# Mutations at the interface of an antibody Fv with IF2/IF5

The target was translation initiation factor IF2/IF5 from Thermoprotei.

Target sequence: MSVIDDYGYLLERAYSKLQVRREAKPIDLPDLDIDYAANKTIVKNLQQISQRINRNPRIIARYFLKGSALSGAINPSGALEIYGKVSKKSLQDLYRRFIQTYVRCPTCGSIDTDMAKKGKIWIIKCLACGAESTVEAI

Starting Fv, with heavy (HC) and light (LC) chains each numbered sequentially: VH: QVQLQQSGPELVKPGASVKMSCKASGYTLTNYAMGWVKQRTGQGLEWIGEIFSGQGKTYYNEKFKDKATLTADKSSNTAYMQLSSLTSEDSAVYFCARNLKGYGRALAYWGQGTTVTVSS VL: DIELTQSPASLSASVGETVTITCRASGNIYGRLAWYQQKQGKSPQLLVYKASNLADGVPSRFSGSGSGTQYSLKINSLQPEDFGSYYCQHRDSSFTFTFGGGTKLEIK

Modelled complex:
Amino acid sequence: MSVIDDYGYLLERAYSKLQVRREAKPIDLPDLDIDYAANKTIVKNLQQISQRINRNPRIIARYFLKGSALSGAINPSGALEIYGKVSKKSLQDLYRRFIQTYVRCPTCGSIDTDMAKKGKIWIIKCLACGAESTVEAI
Amino acid sequence: QVQLQQSGPELVKPGASVKMSCKASGYTLTNYAMGWVKQRTGQGLEWIGEIFSGQGKTYYNEKFKDKATLTADKSSNTAYMQLSSLTSEDSAVYFCARNLKGYGRALAYWGQGTTVTVSS
Amino acid sequence: DIELTQSPASLSASVGETVTITCRASGNIYGRLAWYQQKQGKSPQLLVYKASNLADGVPSRFSGSGSGTQYSLKINSLQPEDFGSYYCQHRDSSFTFTFGGGTKLEIK
């Protein structure tokens, strides 16, 4: 059994625990709205996601671009254009990991949080329970 | 089942202070914020402030910063609000309220209110 | 700070009618709006959060909608128990809750 197989099992178990914690998660977390055009991947609802989770769309976009190892930009309509094709499953996995790492309060499980930048360390503040936690900058 | 039981009505003189309580049951007080809301007779709702007793943090509407003091007692699962230097403007019903689980922008559970009457 | 303006201030309607109450924000609040019902002499009760999510136990004849600066609470097929005052409310990351001025609903 390889280390990669063990790591994949642990990641899948973490995602299962995220699903089990749905009672602490806002009901209306939007799904990704993904289109493909001209050898590009387009996340059409970046602004909707940004507003729902209270995060700067450039931060969300940076996470998707780094996670896919591709370049991209936010277009004038506010959608994320990724310069390459990324599967829906890969983007959905990145979205789930972004929520778990940079949005969800580790104390109460709520995604009703704010973020403040402080150099290489970012502070997540929970509006539901008041807890603060730190994460490394993207 | 979440319940917020507030202390009874208060009749007080101008210039005095009053301290009211909000006893929580059905959940642990330190896991949520407790908010406080003022309502004068025939008037709308006005936010006073909130306490995150588990985090040791208190936030006030600037209008009430010098009027209200929010505290909590973890062992009795009870939140308190003290109003100082009372005037007739402080005559109102005061509610405690807890946020919705996992969502700090809506008040899901409310106490029955404490009526404060400042007699001239 | 965001201000909330409710309209109308009062209205009368008959049982079975559909009514709409509006809440206008002074700036974009991104769907971060709650609605409360307060019956006379009682505490407020949460009806809607996140503009359109019904709170537990709220009848489906209530619905919330809106985006940006314009929000509405709709009550289909009014029942006698629906009379009272209705408040919209917003909170951002500033830890200050803002309430609308209220709408008094009277049943004919």
């Amino acid at each position: 059994m390889s280390v990669i197989d063990d790591y994949g099992y642990l990641l899948e178990r973490a995602y299962s625990k995220l699903q089990v914690r749905r009672e602490a998660k806002p009901i209306d977390l939007p799904d990704l709205d993904i289109d493909y055009a001209a050898n590009k991947t387009i996340v059409k609802n970046l602004q909707q996601i940004s507003q729902r989770i209270n995060r700067n769309p450039r931060i969300i976009a940076r996470y998707f671009l780094k996670g896919s190892a591709l370049s991209g930009a936010i277009n004038p309509s506010g959608a994320l254009e990724i310069y390459g094709k990324v599967s829906k499953k890969s983007l959905q996995d990145l979205y789930r990991r972004f929520i778990q790492t940079y949005v969800r309060c580790p104390t109460c499980g709520s995604i009703d949080t704010d973020m403040a930048k402080k150099g290489k360390i970012w502070i997540i503040k929970c509006l539901a329970c008041g807890a603060e936690s730190t994460v490394e900058a993207i | 089942q979440v319940q917020l039981q507030q202390s009874g009505p208060e009749l007080v003189k101008p210039g005095a202070s009053v301290k009211m309580s909000c006893k929580a049951s059905g959940y642990t007080l330190t896991n949520y914020a407790m908010g406080w809301v003022k309502q004068r007779t025939g008037q709308g709702l006005e936010w006073i402030g909130e306490i995150f007793s588990g985090q040791g943090k208190t936030y006030y509407n600037e209008k009430f910063k010098d009027k209200a003091t929010l505290t909590a007692d973890k062992s009795s699962n009870t939140a308190y609000m003290q109003l100082s230097s009372l005037t007739s403007e402080d005559s109102a019903v005061y509610f405690c309220a807890r946020n919705l689980k996992g969502y700090g922008r809506a008040l899901a559970y409310w106490g029955q209110g404490t009526t404060v009457t400042v007699s001239s | 700070d965001i201000e909330l303006t409710q309209s109308p201030a009062s209205l009368s309607a008959s049982v079975g009618e559909t009514v709409t109450i509006t809440c206008r924000a002074s700036g974009n609040i991104y769907g971060r709006l709650a609605w409360y019902q307060q019956k006379q002499g009682k505490s407020p009760q949460l009806l809607v959060y996140k503009a359109s999510n019904l709170a537990d136990g709220v009848p489906s004849r209530f619905s919330g909608s809106g985006s940006g600066t314009q929000y509405s609470l709709k009550i289909n097929s009014l029942q006698p128990e629906d009379f009272g005052s209705y408040y919209c409310q917003h909170r951002d990351s500033s830890f200050t809750f803002t309430f609308g001025g209220g709408t008094k609903l009277e049943i004919k």

All structures and binding outcomes described here are computational estimates, and none has been measured.

## The HC loops around target Asp112 and Ala128 to Gly130

The first step mutated HC Tyr103 to Arg and HC Gly104 to Arg. The tyrosine had rested against target Asp112, and the glycine backbone had hydrogen-bonded to it. The variant ranked far lower than the starting design and could not be placed reliably. Despite their complementary charge, the arginines may have been too bulky.

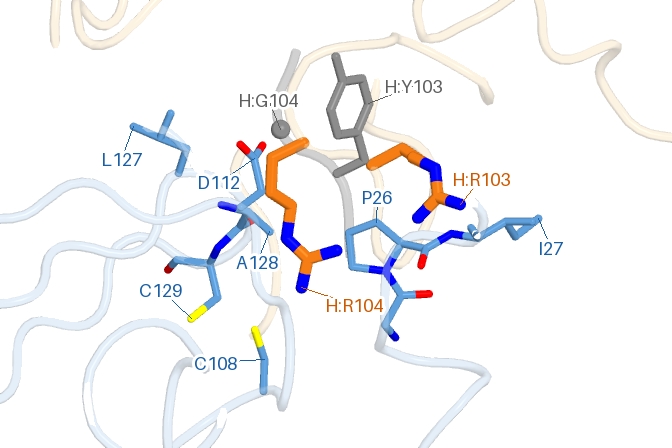
HC Tyr103 to Arg and Gly104 to Arg on the earlier pose near target Asp112 and Leu127, with old side chains gray, new ones orange and target residues blue. In every panel, a dashed line is a polar contact in that particular model; the text goes by what most predictions agree on, which may be fewer bonds.

HC Phe52 to Leu was paired with LC Tyr30 to Lys. Phe52 had covered target Cys129 and Gly130, while Tyr30 had touched target Gln51. The result was a much poorer predicted binder with no dependable pose. Losing either aromatic surface could have been responsible.

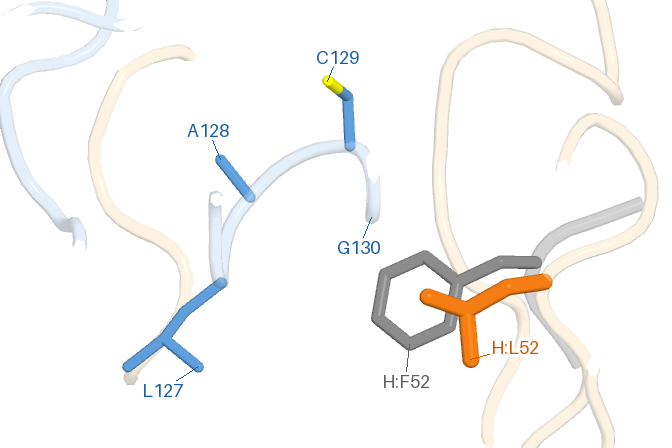
HC Phe52 to Leu on the earlier pose, beside target Cys129 and Gly130.

Next came HC Tyr59 to Trp and HC Asn99 to Trp. Tyr59 had no stable contact, whereas Asn99 had hydrogen-bonded to the backbone of target Ala128. By the model, binding became far less likely, and the pose was uncertain. A large indole may have fitted badly where a small amide had met the backbone.

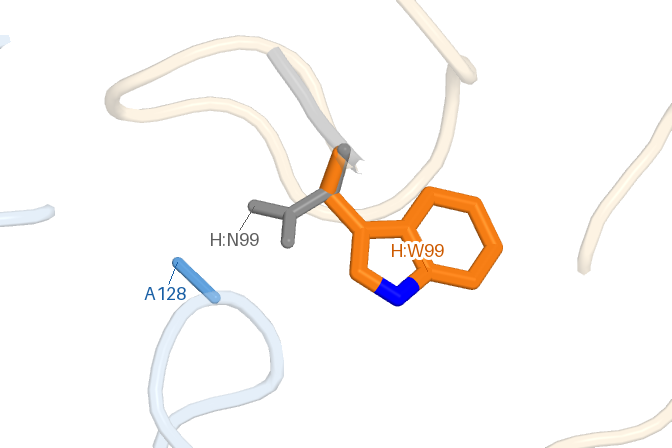
HC Asn99 to Trp on the earlier pose, beside target Ala128.

HC Arg105 to Gln replaced a residue that formed salt bridges with target Asp112 and Asp114 and lay against Leu127. The rank was essentially unchanged, so the starting design was retained. In a shifted pose, Gln105 hydrogen-bonded to Asp112 and still touched Leu127, whose backbone gained a hydrogen bond from LC Arg91. These contacts may have offset the lost charge.

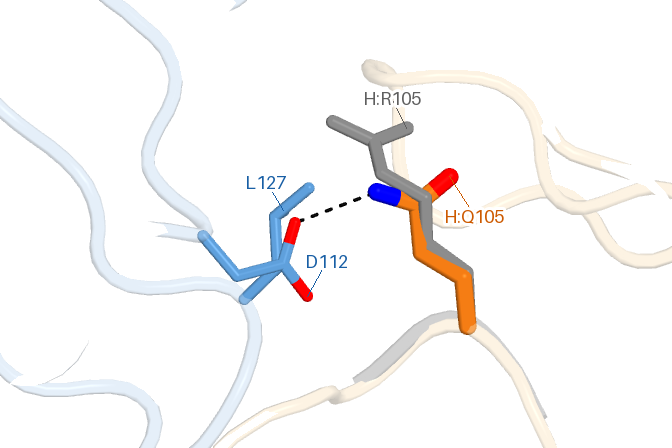
HC Arg105 to Gln near target Asp112 and Leu127, with the old binder laid onto the new pose.

## Contacts with target Ser110, Asn54 and Cys129 to Glu132

HC Ala33 to Gly accompanied HC Gly102 to Met. Ala33 had only grazed target Ala128, and the Gly102 backbone had hydrogen-bonded to target Ser110. The variant ranked higher and became the best design so far. Met102 kept that bond and added packing against target Gly109 and Ser110, while Gly33 remained marginal. As the pose moved, HC Arg105 settled against target Asp112, and LC Ser93 switched its hydrogen bond from target Asp114 to Asn54. The methionine's added surface plausibly helped, although neither mutation was tested alone.

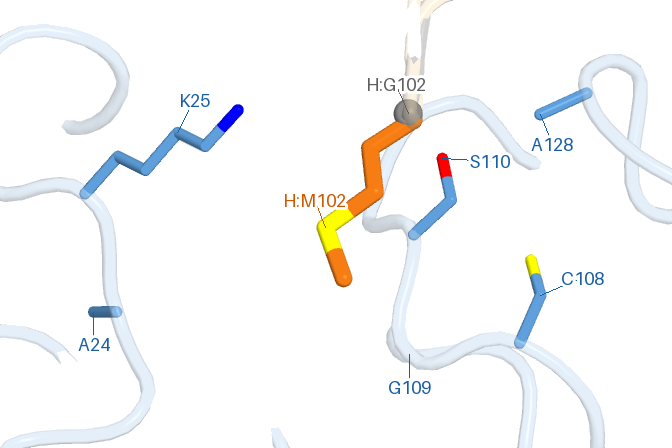
HC Gly102 to Met among target Ala24, Cys108, Gly109 and Ser110.

On this background, HC Phe52 to Ile was combined with LC Ser93 to Thr. Phe52 had lain over target Cys129 and Gly130, and Ser93 had bonded to target Asn54 and touched Asp114. The pair was expected to reduce affinity sharply, and no credible pose emerged. Branching close to the backbone may have suited one or both sites poorly.

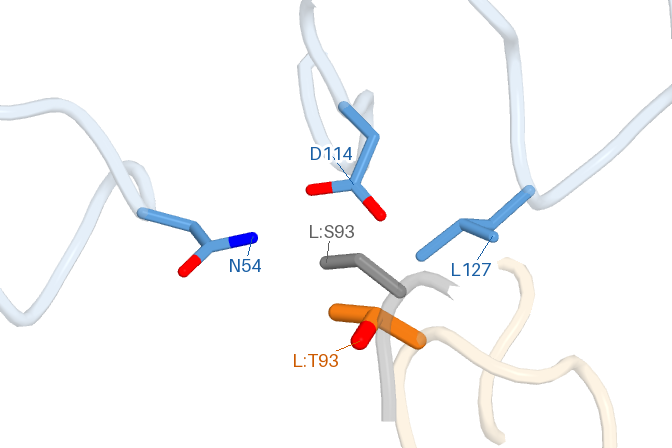
LC Ser93 to Thr near target Asn54, Asp114 and Leu127.

The following step mutated HC Asn31 to Ser and HC Gln55 to Arg. Asn31 had brushed target Cys129, and Gln55 had rested on target Gly130 and Ala131. The variant ranked worse. Both replacements kept those contacts, but the pose shifted and HC Lys57 lost its hydrogen bond to the Gly130 backbone, perhaps disturbed by the new positive charge nearby.

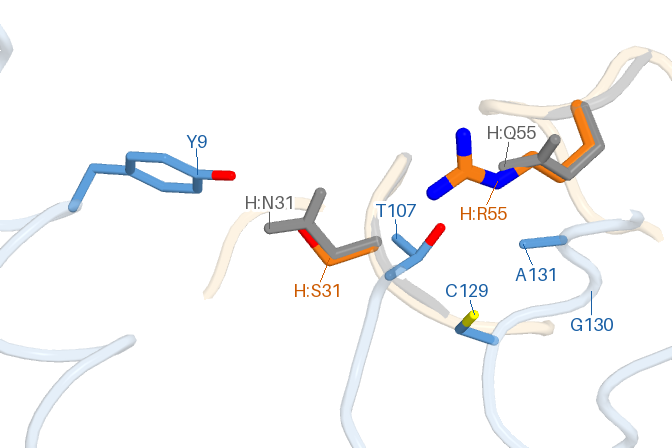
HC Asn31 to Ser and Gln55 to Arg near target Cys129 to Ala131, with the old binder laid onto the new pose.

HC Lys57 to Thr was tested with HC Gly104 to Asp. Lys57 had bonded to the target Gly130 backbone and formed a salt bridge with Glu132, while Gly104 had bonded to target Asp112. This was a far poorer predicted binder, without a reliable placement. Threonine cannot form that salt bridge, and aspartate may have crowded position 104 as well as repelling Asp112.

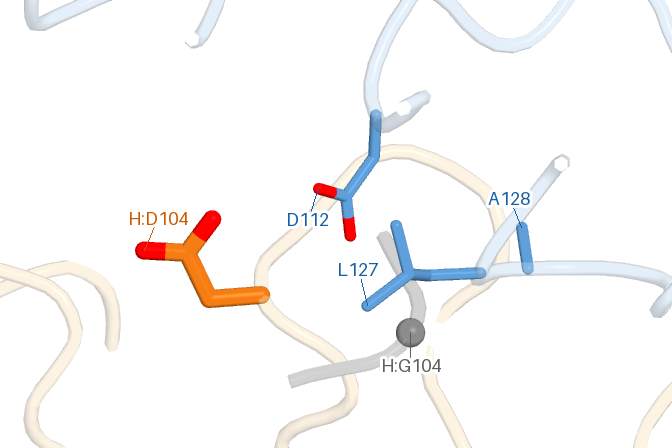
HC Gly104 to Asp on the earlier pose, near target Asp112, Leu127 and Ala128.

HC Phe52 to Leu and HC Met102 to Gln altered the residues covering target Cys129 and Gly130, and Gly109 and Ser110, respectively. The variant ranked much lower. In a rearranged complex, Leu52 retained only Cys129, Gln102 moved to target Asp28, and HC Lys101 took over at Ser110. Packing at target Asp112 and Gln51 was also lost, suggesting that one or both replaced residues had helped orient the Fv.

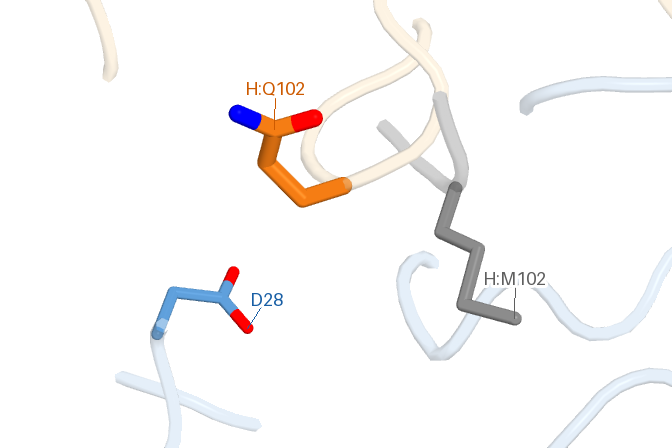
HC Met102 to Gln near target Asp28, with the old binder laid onto the new pose.

HC Phe52 to Gln and HC Tyr103 to Lys replaced the rings lying against target Cys129 and Gly130 and against Asp112, respectively. The model judged binding far less likely and found no convincing pose. Flexible polar side chains probably substituted poorly for flat aromatic surfaces.

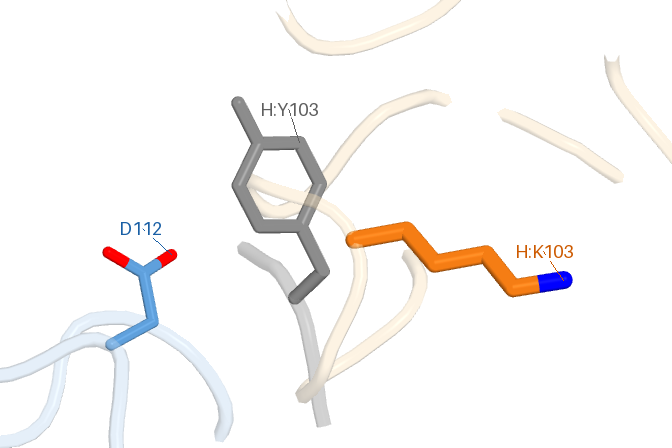
HC Tyr103 to Lys on the earlier pose, beside target Asp112.

HC Phe52 to Leu was then joined by HC Gly104 to His, changing the ring over target Cys129 and Gly130 and the residue bonded to target Asp112. The variant ranked far worse, and its placement was unresolved. Lost aromatic packing and crowding at position 104 were both plausible causes.

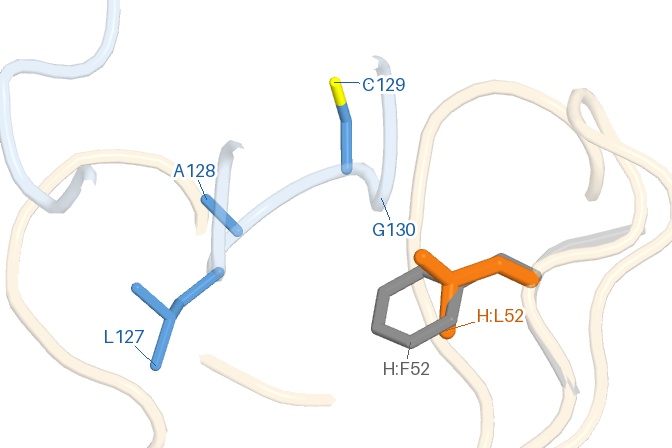
HC Phe52 to Leu on the earlier pose, alongside target Leu127 to Gly130.

## LC contacts with target Leu127 and Gln51

LC Arg91 to Lys changed a residue that hydrogen-bonded to the backbone of target Leu127. This single mutation was expected to enhance affinity and was carried forward. With a shift in pose, lysine preserved the bond and also packed against Leu127. Its slimmer tip may have allowed a closer fit at the same charge.

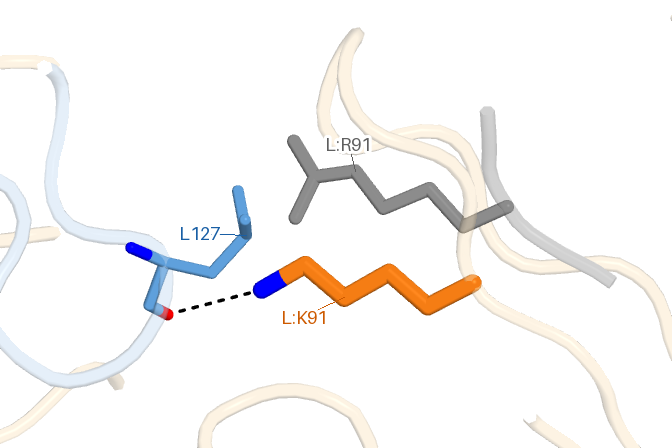
LC Arg91 to Lys beside target Leu127.

HC Gln55 to Ile came with LC Arg32 to Val. Gln55 had touched target Gly130 and Ala131, while Arg32 had bonded to the target Gln51 backbone and lain against Asn54. The variant was a much poorer predicted binder. Ile55 reached only Gly130, and Val32 made no lasting contact. LC Ser93 regained its bond to target Asp114, but packing was lost at target Glu132, Asp112 and Gln51. The shorter, nonpolar side chains probably lacked the necessary reach and hydrogen bonding.

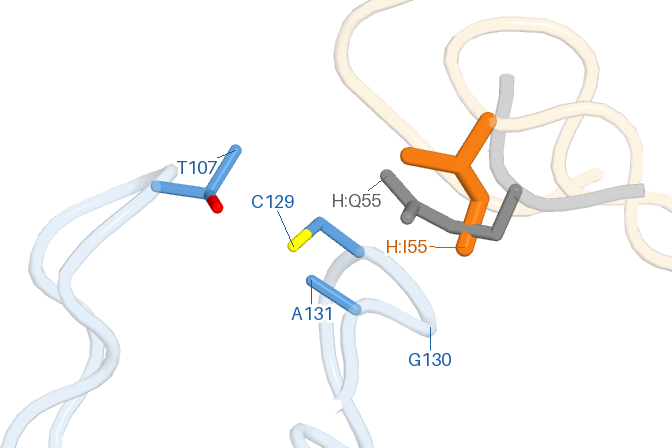
HC Gln55 to Ile near target Gly130 and Ala131.

## HC CDR3 between target Ser16 to Lys25 and Asp112

HC Lys101 to Ala removed a side chain that hydrogen-bonded to target Ser16. The variant ranked about level with the best design so far and was not kept. Ala101 touched target Val20 and Glu23 and bonded to Glu23 through its backbone, while HC Leu100 and Tyr109 also met Glu23. The gains apparently balanced the loss.

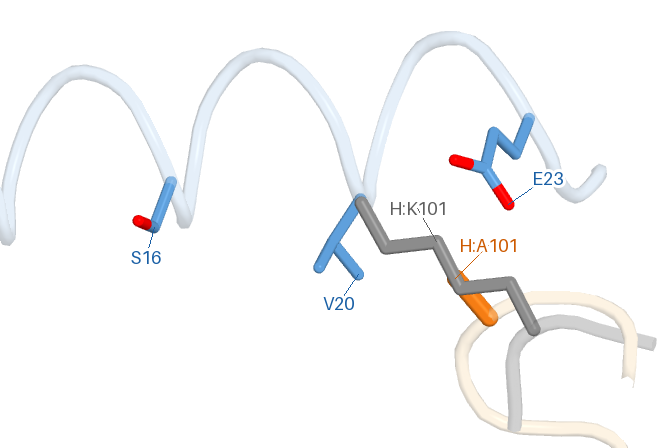
HC Lys101 to Ala near target Ser16, Val20 and Glu23.

HC Lys101 to Ala was repeated together with HC Leu100 to Ile. Unlike Lys101, with its bond to target Ser16, Leu100 had no persistent contact. The pair ranked better and became the best design so far. Ala101 lay against target Glu23 and Ala24, while Ser16 gained packing from HC Thr28 and hydrogen bonds from HC Asn31. Ile100 made no stable contact either. Because Ala101 alone had been neutral, isoleucine probably contributed indirectly, perhaps by adjusting the loop's shape.

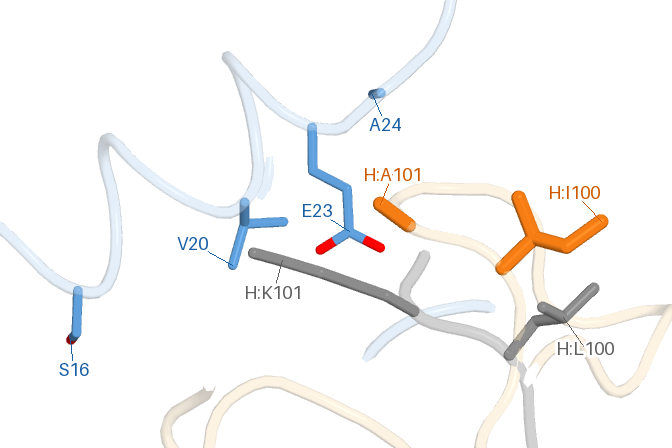
HC Leu100 to Ile and Lys101 to Ala near target Ser16, Val20, Glu23 and Ala24.

HC Gly104 to Met was combined with HC Arg105 to His. Gly104 had hydrogen-bonded to target Asp112, and Arg105 had formed a salt bridge with it while touching Leu127. The mutations were expected to reduce affinity greatly. Met104 scarcely reached Asp112, which bonded to the His105 backbone instead. The shifted pose gave LC Arg32 and Lys50 new polar contacts but separated HC Thr28 and Asn31 from target Ser16. Bulk at position 104 may have displaced the loop.

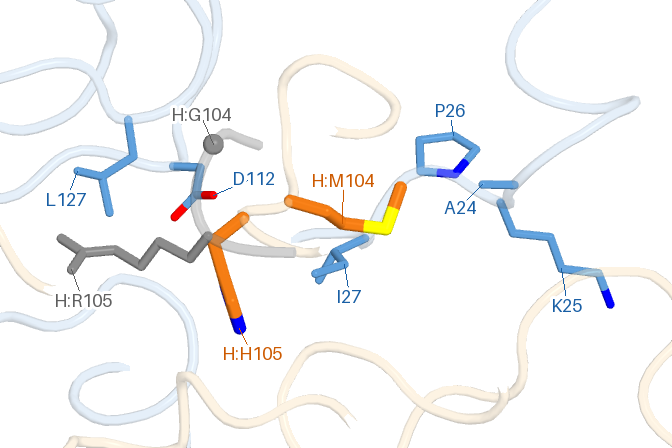
HC Gly104 to Met and Arg105 to His near target Asp112 and Leu127, with the old binder laid onto the new pose.

HC Gly104 to His was paired with LC Asp56 to Asn. Gly104 had bonded to target Asp112, and Asp56 had formed a salt bridge with target Lys25. The variant ranked far lower and had no trustworthy pose. Crowding at position 104, the lost charge, or both could explain this.

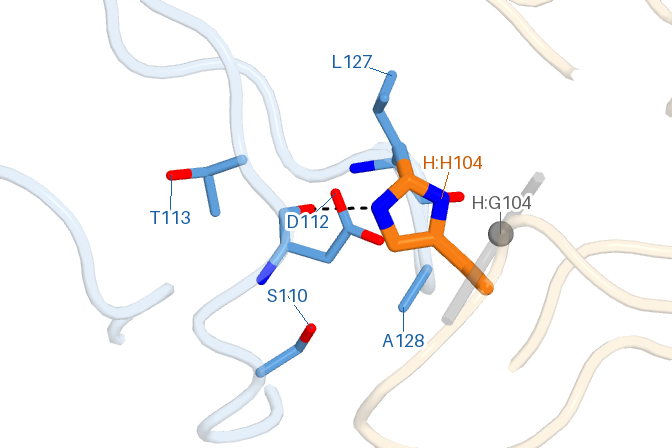
HC Gly104 to His among target Ser110, Asp112, Thr113 and Leu127.

## The interface as a whole

The best design overall carried HC Ala33 to Gly, Leu100 to Ile, Lys101 to Ala and Gly102 to Met, together with LC Arg91 to Lys. It was a far better predicted binder than the starting Fv, with a confidently modelled interface.

Its sequence: VH: QVQLQQSGPELVKPGASVKMSCKASGYTLTNYGMGWVKQRTGQGLEWIGEIFSGQGKTYYNEKFKDKATLTADKSSNTAYMQLSSLTSEDSAVYFCARNIAMYGRALAYWGQGTTVTVSS VL: DIELTQSPASLSASVGETVTITCRASGNIYGRLAWYQQKQGKSPQLLVYKASNLADGVPSRFSGSGSGTQYSLKINSLQPEDFGSYYCQHKDSSFTFTFGGGTKLEIK

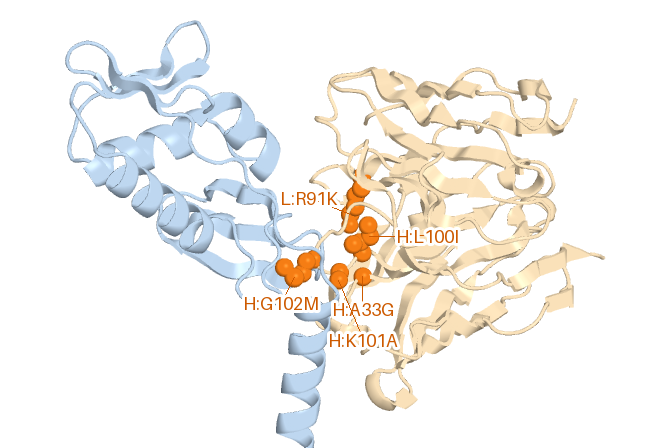
The whole final complex, with the target pale blue, the binder pale orange and the mutated side chains as orange spheres.

Along target Leu127 to Glu132, the predictions favored aromatic packing from HC Phe52 and LC Phe95, with hydrogen bonds to the target backbone from HC Asn99, HC Lys57 and LC Lys91. Lys57 also paired with Glu132, and lysine outranked arginine at LC position 91. Around target Asp112, they favored HC Tyr103, Gly104 and a long polar residue at HC position 105, where Arg and Gln ranked alike. HC Met102 supplied a flexible nonpolar side chain between target Arg21, Ala24, Ile27 and Cys108 to Ser110. A small HC Ala101 against target Glu23 and Ala24 was favored when accompanied by HC Ile100, while LC Tyr30, Arg32 and Ser93 provided aromatic and polar contacts at target Gln51 and Asn54.

The predictions argued against adding a side chain at HC position 104, removing the rings at HC positions 52 and 103, or shortening HC Lys57 and LC Arg32. Each of these changes was tested only alongside another mutation, so the evidence was strongest for keeping HC Phe52 and Gly104, where varied replacements consistently accompanied much poorer predicted binding.